Fitting an antibody around a terminal tryptophan

The most distinctive residue of this site was a tryptophan, a large aromatic side chain at the very end of the target, just beyond a helix. The target was a head-tail connector protein from Bacillaceae, and the binder was an antibody Fv. All structures and changes in binding were predicted computationally, and none was confirmed by measurement.

Target sequence: MKDDLLTLCKRQLRFEIDESDQDEDLNFLIESTKEELIKSGVEDDESKMYKRLVVLMVQKAYEGEETPKNLDKSIQALILKLKSW

Starting binder: VH: DVQLQESGPSLVKPSQTLSLTCSVTGDSISRGVWSWIRKFPGNRLEYMGYVTDGGDTAYNPSLKSRISITRDTSKNQYYLDLNSVTTEDTATYYCANLARRYWGQGTLVTVSA VL: DIVLTQSPATLSVTPGNSVSLSCRASQSISDFFHWYQQKSHESPRLLIKYVDELVSGIPSRFRGRGRGTRFRLSINSVETEDFGMYFCQQASDDTATFGGGTKLEIK

Folding the sequences together gives this model.
């Protein structure tokens, strides 16, 4: 239960878990992120590593220019690793 | 269903180049990362290297001076070239996409005078 | 270079008993660490990914654990279908490394 993507995204973005104002937007970003990953060859293998990658990509999409500078490197490293292993 | 099939010579002479083809059906090699792995007599596995969907490669350092992995997306095939082989290169060679859990059935290549 | 050392090289067990297989890394590695099974005349099969995540369709008698330099695969109540080779694999660097393998055989 602790592993659902919406909850993980809210924690990453520092929203309260019981606050639902952003849920529709976050779920849209989650689903569009999953579609992007499938297109690039990364399947949802239900792993914690896959969930971590989705959360970081949603954070990037949600925060835009306020995103930490190293986030892109982390995302690209995870994408390569998840495509490979 | 996705299938990976290795093809190439089963016997190679020392000092020659070992060249293998992996033919992929049921999925496109334009997505994902595509690998070569070998199993020696005595059952030890060695990861050899990969080519990415962007065409980048990475190789096992022990093979780096002798190995080349390439691809042809129009044929949906990727390739292994291993130069200057010795009898220690005798192994069963597998093509694989590890993340997708695709494996070929393997092809035995014997290096012998 | 990261070296994975598996022990024991061969493990003899009576079906129904439990076993634990060891894999040690020469330096600390990330959680990109997996366990494979390979039976005679088959391609390797992924059992456990990311240290402890059981792959769908693999029996729950298999369990992985570890971190850093020490990793273990446990098999509770070994069944006759479990005999074969077991390999650990790490992918913390740019490529992968397999361990030397443990052969699980009937006692």
């Amino acid at each position: 239960m602790k592993d659902d993507l919406l909850t993980l995204c809210k924690r990453q973005l520092r929203f309260e878990i019981d606050e639902s104002d952003q849920d529709e937007d976050l779920n849209f970003l989650i689903e569009s992120t999953k579609e992007e990953l499938i297109k690039s060859g990364v399947e949802d293998d239900e792993s914690k590593m896959y969930k971590r990658l989705v959360v970081l990509m949603v954070q990037k999409a949600y925060e835009g220019e306020e995103t930490p500078k190293n986030l892109d490197k982390s995302i690209q490293a995870l994408i390569l690793k998840l495509k490979s292993w | 269903d996705v299938q990976l099939q290795e093809s190439g010579p089963s016997l190679v002479k020392p000092s020659q180049t070992l060249s293998l083809t992996c033919s992929v059906t049921g999925d496109s090699i334009s997505r994902g990362v595509w690998s070569w792995i070998r199993k020696f007599p005595g059952n030890r596995l060695e990861y050899m290297g990969y080519v990415t969907d962007g065409g980048d490669t990475a190789y096992n350092p022990s093979l780096k001076s002798r190995i080349s992995i390439t691809r042809d997306t129009s044929k949906n095939q990727y390739y292994l070239d291993l130069n200057s082989v010795t009898t220690e290169d005798t192994a069963t060679y597998y093509c694989a996409n590890l993340a997708r859990r695709y494996w070929g059935q393997g092809t035995l290549v014997t290096v012998s005078a | 270079d990261i070296v994975l050392t598996q022990s024991p090289a061969t493990l003899s067990v009576t079906p129904g008993n439990s076993v634990s297989l060891s894999c040690r890394a020469s330096q600390s590695i990330s959680d990109f660490f997996h366990w494979y099974q390979q039976k005679s005349h088959e391609s390797p099969r992924l059992l456990i990914k990311y240290v402890d995540e059981l792959v769908s369709g693999i029996p729950s008698r298999f369990r992985g654990r570890g971190r850093g330099t020490r990793f273990r695969l446990s098999i509770n109540s070994v069944e006759t279908e479990d005999f074969g080779m077991y390999f650990c694999q790490q992918a913390s660097d740019d490529t992968a490394t397999f361990g030397g393998g443990t052969k699980l055989e009937i006692k």

Numbering ran sequentially along each chain, not by an antibody convention. Each step made one substitution in the incumbent, the best design so far, and was compared with it.

In silico, heavy-chain Y50->D lowered affinity for the target sharply. The tyrosine, in CDR-H2, had rested against the target's tryptophan, W85, and the aspartate variant could not be placed reliably on the target. Trading a broad ring for a short, charged side chain probably removed a surface that W85 had leaned on.

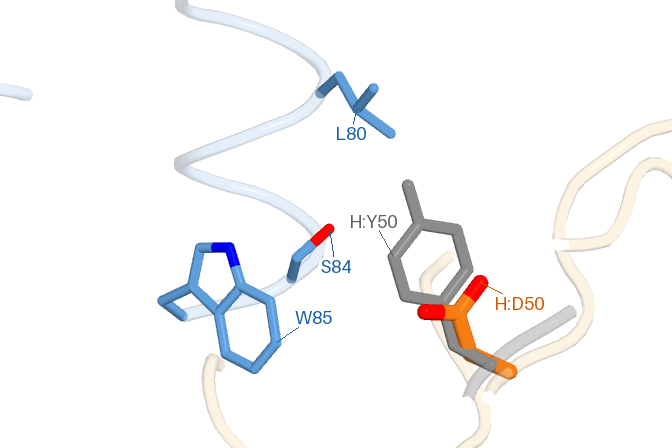
Heavy-chain Y50->D laid onto the earlier pose near target L80, S84 and W85, with the old side chain gray, the new one orange and target residues blue. Here and below, any dashes link polar atoms that lie close in one sampled model; the text follows the consensus of the predictions, so the two can differ.

For the heavy-chain L98->F variant, the predicted verdict was an impaired binder. This CDR-H3 leucine had lain against target W85, whereas phenylalanine only grazed S84. The pose shifted, moving heavy-chain V33 from target K83 and S84 to G41 and E43 and breaking the salt bridge from heavy-chain D53 to K83. Although also hydrophobic, the ring apparently fitted the space less well.

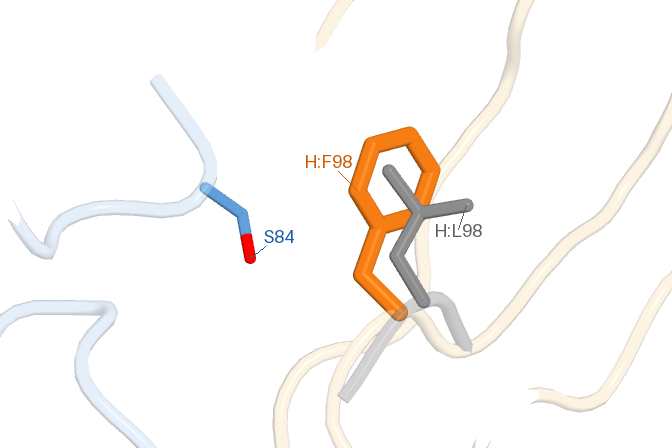
Heavy-chain L98->F near target S84, with the old binder laid onto the new pose.

Against the target, the light-chain F32->R form was predicted to perform far worse than the incumbent. In CDR-L1, the phenylalanine had sat against target M49, L78 and K81, and with arginine no dependable complex emerged. A positive charge was probably a poor match for two hydrophobic side chains and a lysine.

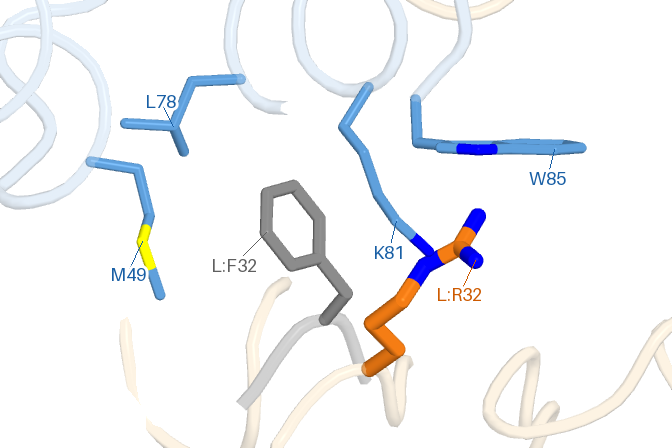
Light-chain F32->R laid onto the earlier pose, with target M49, L78, K81 and W85.

The next step looked at heavy-chain L98->E, and the predicted call was reduced binding. Glutamate kept no stable contact with the target, leaving the leucine's contact with W85 unreplaced. The pose slid toward target G41 and E43, and heavy-chain V33, D53 and A99 all let go of K83. A carboxylate is costly to bury, which may have kept it away from the tryptophan.

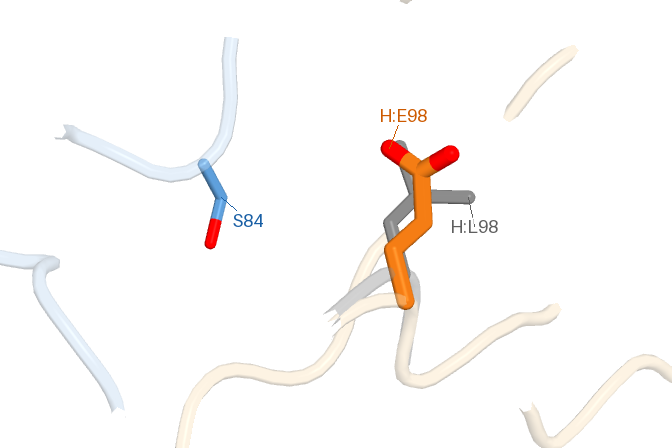
Heavy-chain L98->E near target S84, with the old binder laid onto the new pose.

In the model, heavy-chain A99->F cut affinity steeply. The CDR-H3 alanine had nestled against target K83, S84 and W85, while the phenylalanine variant found no trustworthy binding position. When a residue so small touches three neighbours, it likely has little room to grow.

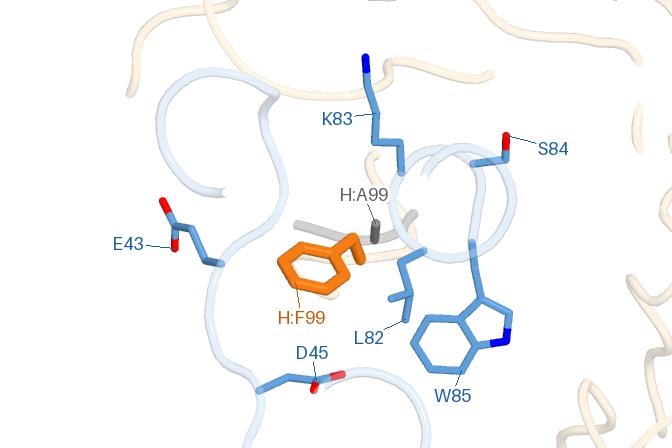
Heavy-chain A99->F with target E43, D45, L82, K83, S84 and W85.

Heavy-chain R100->A received the computed verdict of a severely impaired binder. The arginine, also in CDR-H3, had lain along target E43 and formed a salt bridge with it. Alanine offered neither the reach nor the charge, and the placement became uncertain, suggesting that this pairing helped to anchor the antibody.

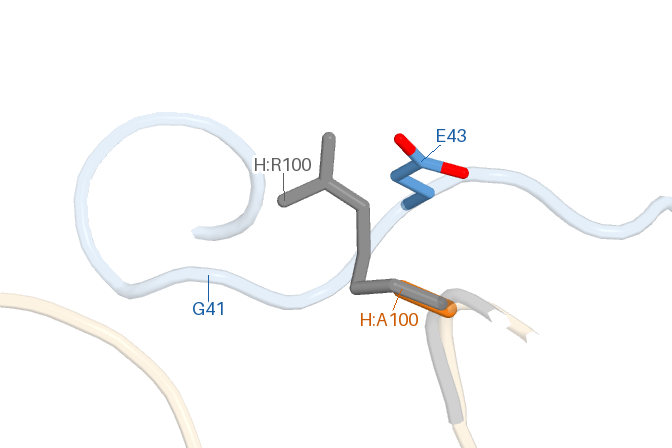
Heavy-chain R100->A laid onto the earlier pose, with target G41 and E43.

The light-chain Y50->K form fell far behind the incumbent in predicted binding. This CDR-L2 tyrosine had covered target S47 and M49, and the lysine variant gave no reliable pose. A flexible, charged chain presumably could not replace the flat face that the ring had offered the methionine.

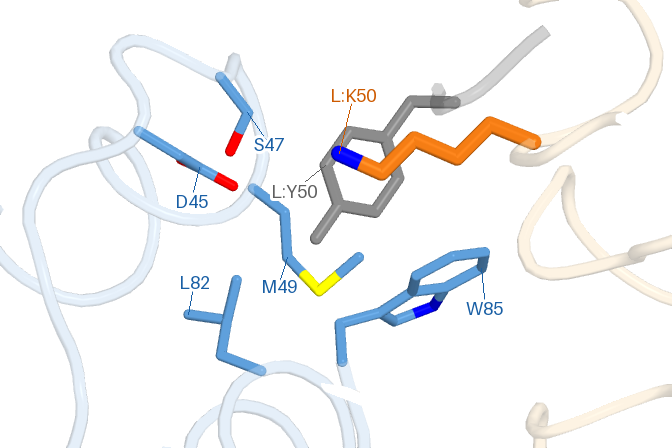
Light-chain Y50->K with target D45, S47, M49, L82 and W85.

With heavy-chain L98->A, the prediction was for reduced binding. Alanine merely brushed target S84 and missed W85. As the pose moved, light-chain Y50 reached target L82, but heavy-chain A99 lost K83, S84 and W85. Larger, charged and smaller replacements had now all lost the tryptophan contact, so leucine's size and shape seemed to matter along with its hydrophobicity.

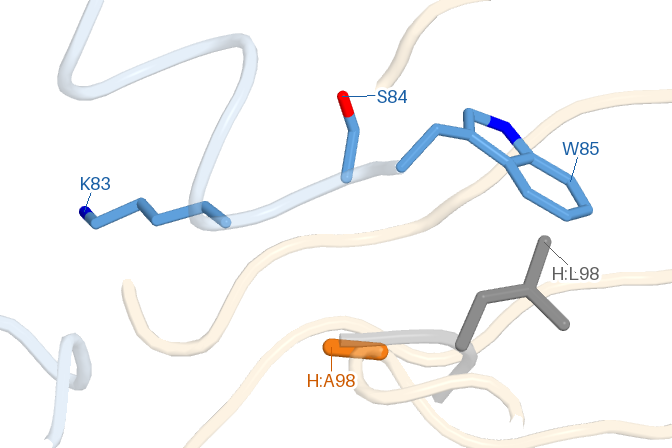
Heavy-chain L98->A with target K83, S84 and W85.

In silico, light-chain A91->L lowered affinity greatly. The CDR-L3 alanine had touched target W85 while its backbone hydrogen-bonded to K81, and with leucine the complex could not be modelled with confidence. Leucine has the same backbone groups, so the likelier trouble was its bulk crowding the tryptophan.

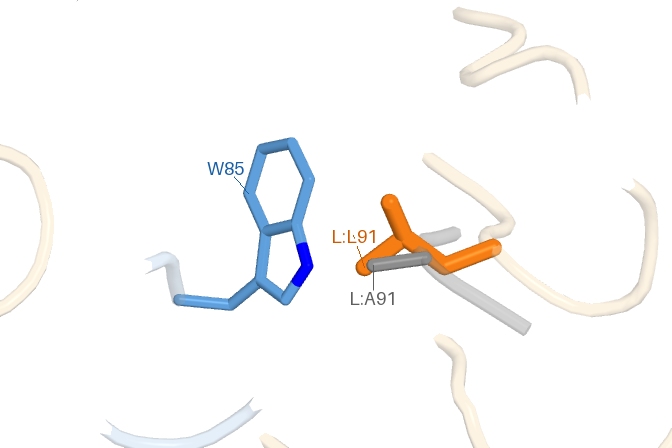
Light-chain A91->L laid onto the earlier pose, with target W85.

The heavy-chain R31->G variant was judged computationally to be a much impaired binder. In CDR-H1, the arginine had only skimmed target I38, K39 and G41, yet the glycine variant had no credible pose. Such faint contacts did not explain so large a loss.

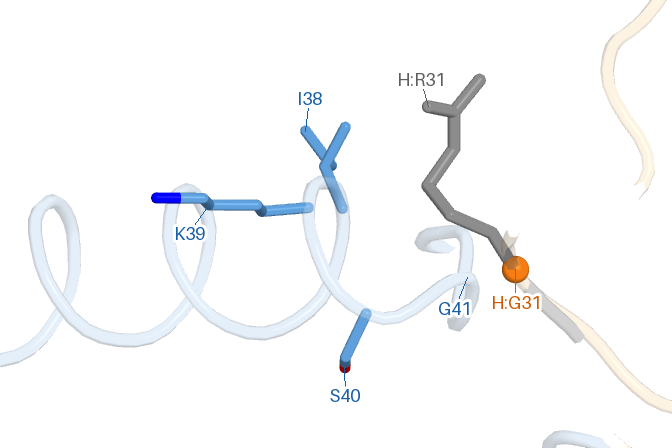
Heavy-chain R31->G laid onto the earlier pose, with target I38, K39, S40 and G41.

The light-chain H34->Q form was predicted to perform better than the incumbent. The CDR-L1 histidine had hydrogen-bonded to the backbone of target W85, whereas glutamine lay against that residue. Light-chain L46 and K49 also met W85, and light-chain Y50 reached L82. Meanwhile heavy-chain Y47 and Y50 lost W85, and heavy-chain A99 lost S84. The slimmer, flexible glutamine may have let the tryptophan settle further toward the light chain. This variant became the incumbent.

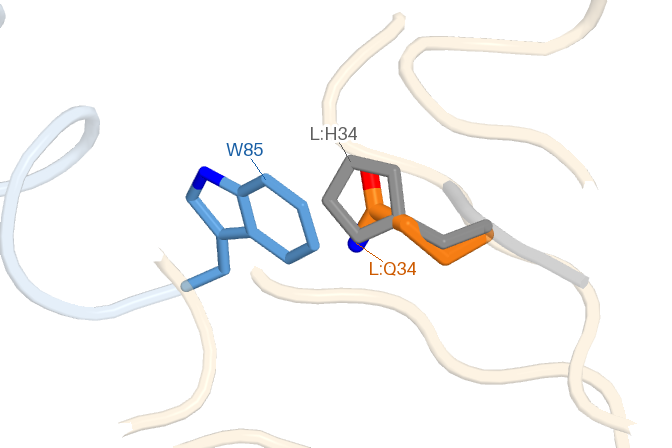
Light-chain H34->Q with target W85.

Heavy-chain R31->K came next, and the predicted call was greatly reduced binding. Where arginine had just brushed target K39, lysine formed a salt bridge with E35. However, W85 left light-chain Q34, L46 and K49 for heavy-chain Y47 and light-chain A96, undoing much of the previous rearrangement. A new salt bridge could thus accompany a poorer interface overall. Since glycine had also fared badly, the position seemed to need more of arginine than its charge.

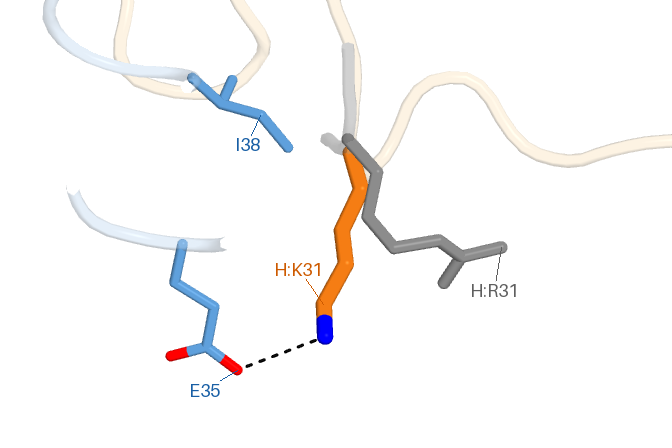
Heavy-chain R31->K near target E35 and I38, with the old binder laid onto the new pose.

In the model, light-chain D52->S lowered affinity substantially. In the incumbent, this CDR-L2 aspartate had formed a salt bridge with target K48, while serine held no lasting contact. The pose shifted, with heavy-chain V33 leaving target K83 and S84 for G41 and E43, and heavy-chain D53 losing K83. The charge pair had probably helped to hold the whole Fv in register.

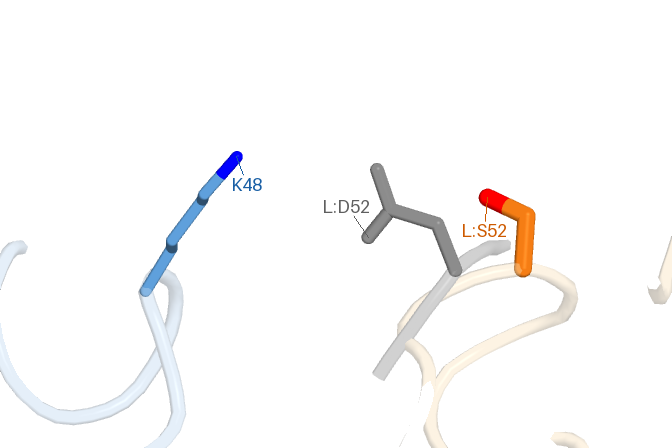
Light-chain D52->S with target K48.

For heavy-chain G32->Q, the predicted verdict was an improved binder. The CDR-H1 glycine had lightly touched target K83, and glutamine only grazed G41 and K83. The clearer changes lay elsewhere. Heavy-chain R31 gained a hydrogen bond to the backbone of target K39 and another from its own backbone to K83, and heavy-chain R100 closed against E43, although heavy-chain D53 lost its salt bridge to K83. Replacing flexible glycine may have steadied the loop and positioned its neighbour. This variant became the incumbent, with light-chain Q34 retained.

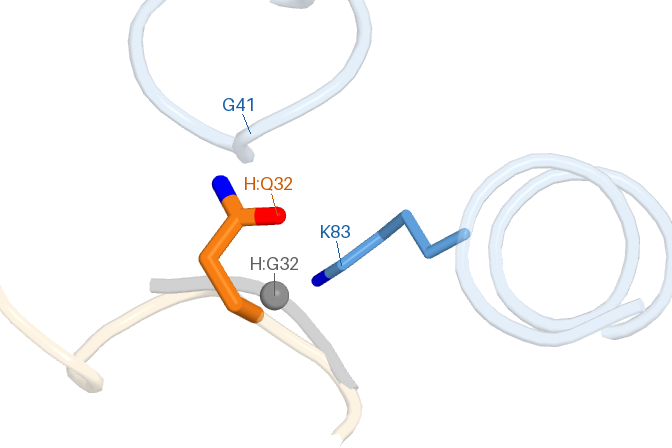
Heavy-chain G32->Q with target G41 and K83.

The light-chain E53->N form performed on a par with the incumbent in the prediction. The CDR-L2 glutamate had rested on target S47 and hydrogen-bonded to the backbone of K48, whereas asparagine made only glancing contact with both. Those interactions apparently contributed little on balance, and the substitution was not carried forward.

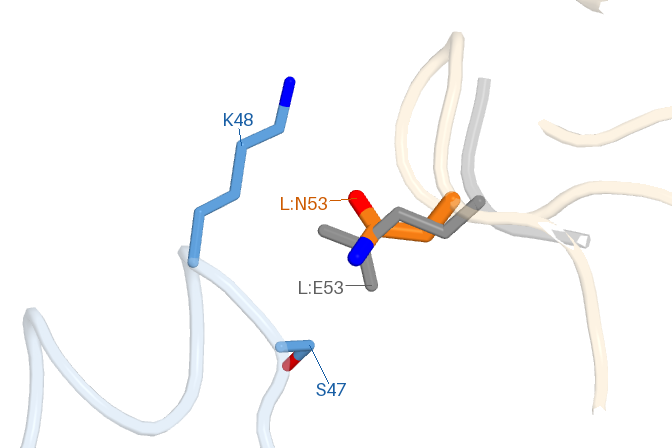
Light-chain E53->N with target S47 and K48.

The best design overall therefore combined light-chain H34->Q and heavy-chain G32->Q. It was predicted to bind far better than the starting antibody, though its modelled interface carried only moderate confidence.

Final binder: VH: DVQLQESGPSLVKPSQTLSLTCSVTGDSISRQVWSWIRKFPGNRLEYMGYVTDGGDTAYNPSLKSRISITRDTSKNQYYLDLNSVTTEDTATYYCANLARRYWGQGTLVTVSA VL: DIVLTQSPATLSVTPGNSVSLSCRASQSISDFFQWYQQKSHESPRLLIKYVDELVSGIPSRFRGRGRGTRFRLSINSVETEDFGMYFCQQASDDTATFGGGTKLEIK

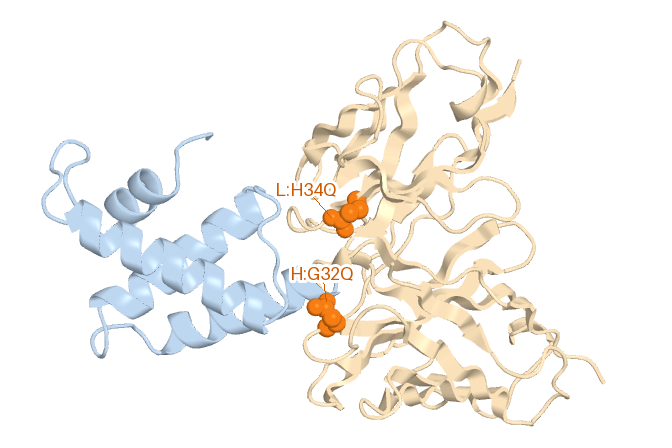
The whole final complex, with the target pale blue, the binder pale orange and the side chains that differ from the start as orange spheres.

Above all, the predictions favored a close-fitting enclosure for target W85. That meant leucine at heavy-chain 98, small alanines at heavy-chain 99 and light-chain 91, and glutamine at light-chain 34, with light-chain L46 and K49 completing the wall. They also favored aromatic rings at light-chain 32 and 50, over the patch around target M49 and L82, and at heavy-chain 50, which ended up against target L80 and S84.

Around that core, the models preferred arginine at heavy-chain 100 for target E43 and aspartate at light-chain 52 for K48. They favored arginine at heavy-chain 31 near target K39, with glutamine beside it at 32, while light-chain 53 tolerated asparagine. The changes they disfavored were putting charges in place of the hydrophobic contacts, enlarging the alanines beside W85, resizing the leucine, replacing heavy-chain R31 even with lysine, and removing the charged partners of target E43 and K48.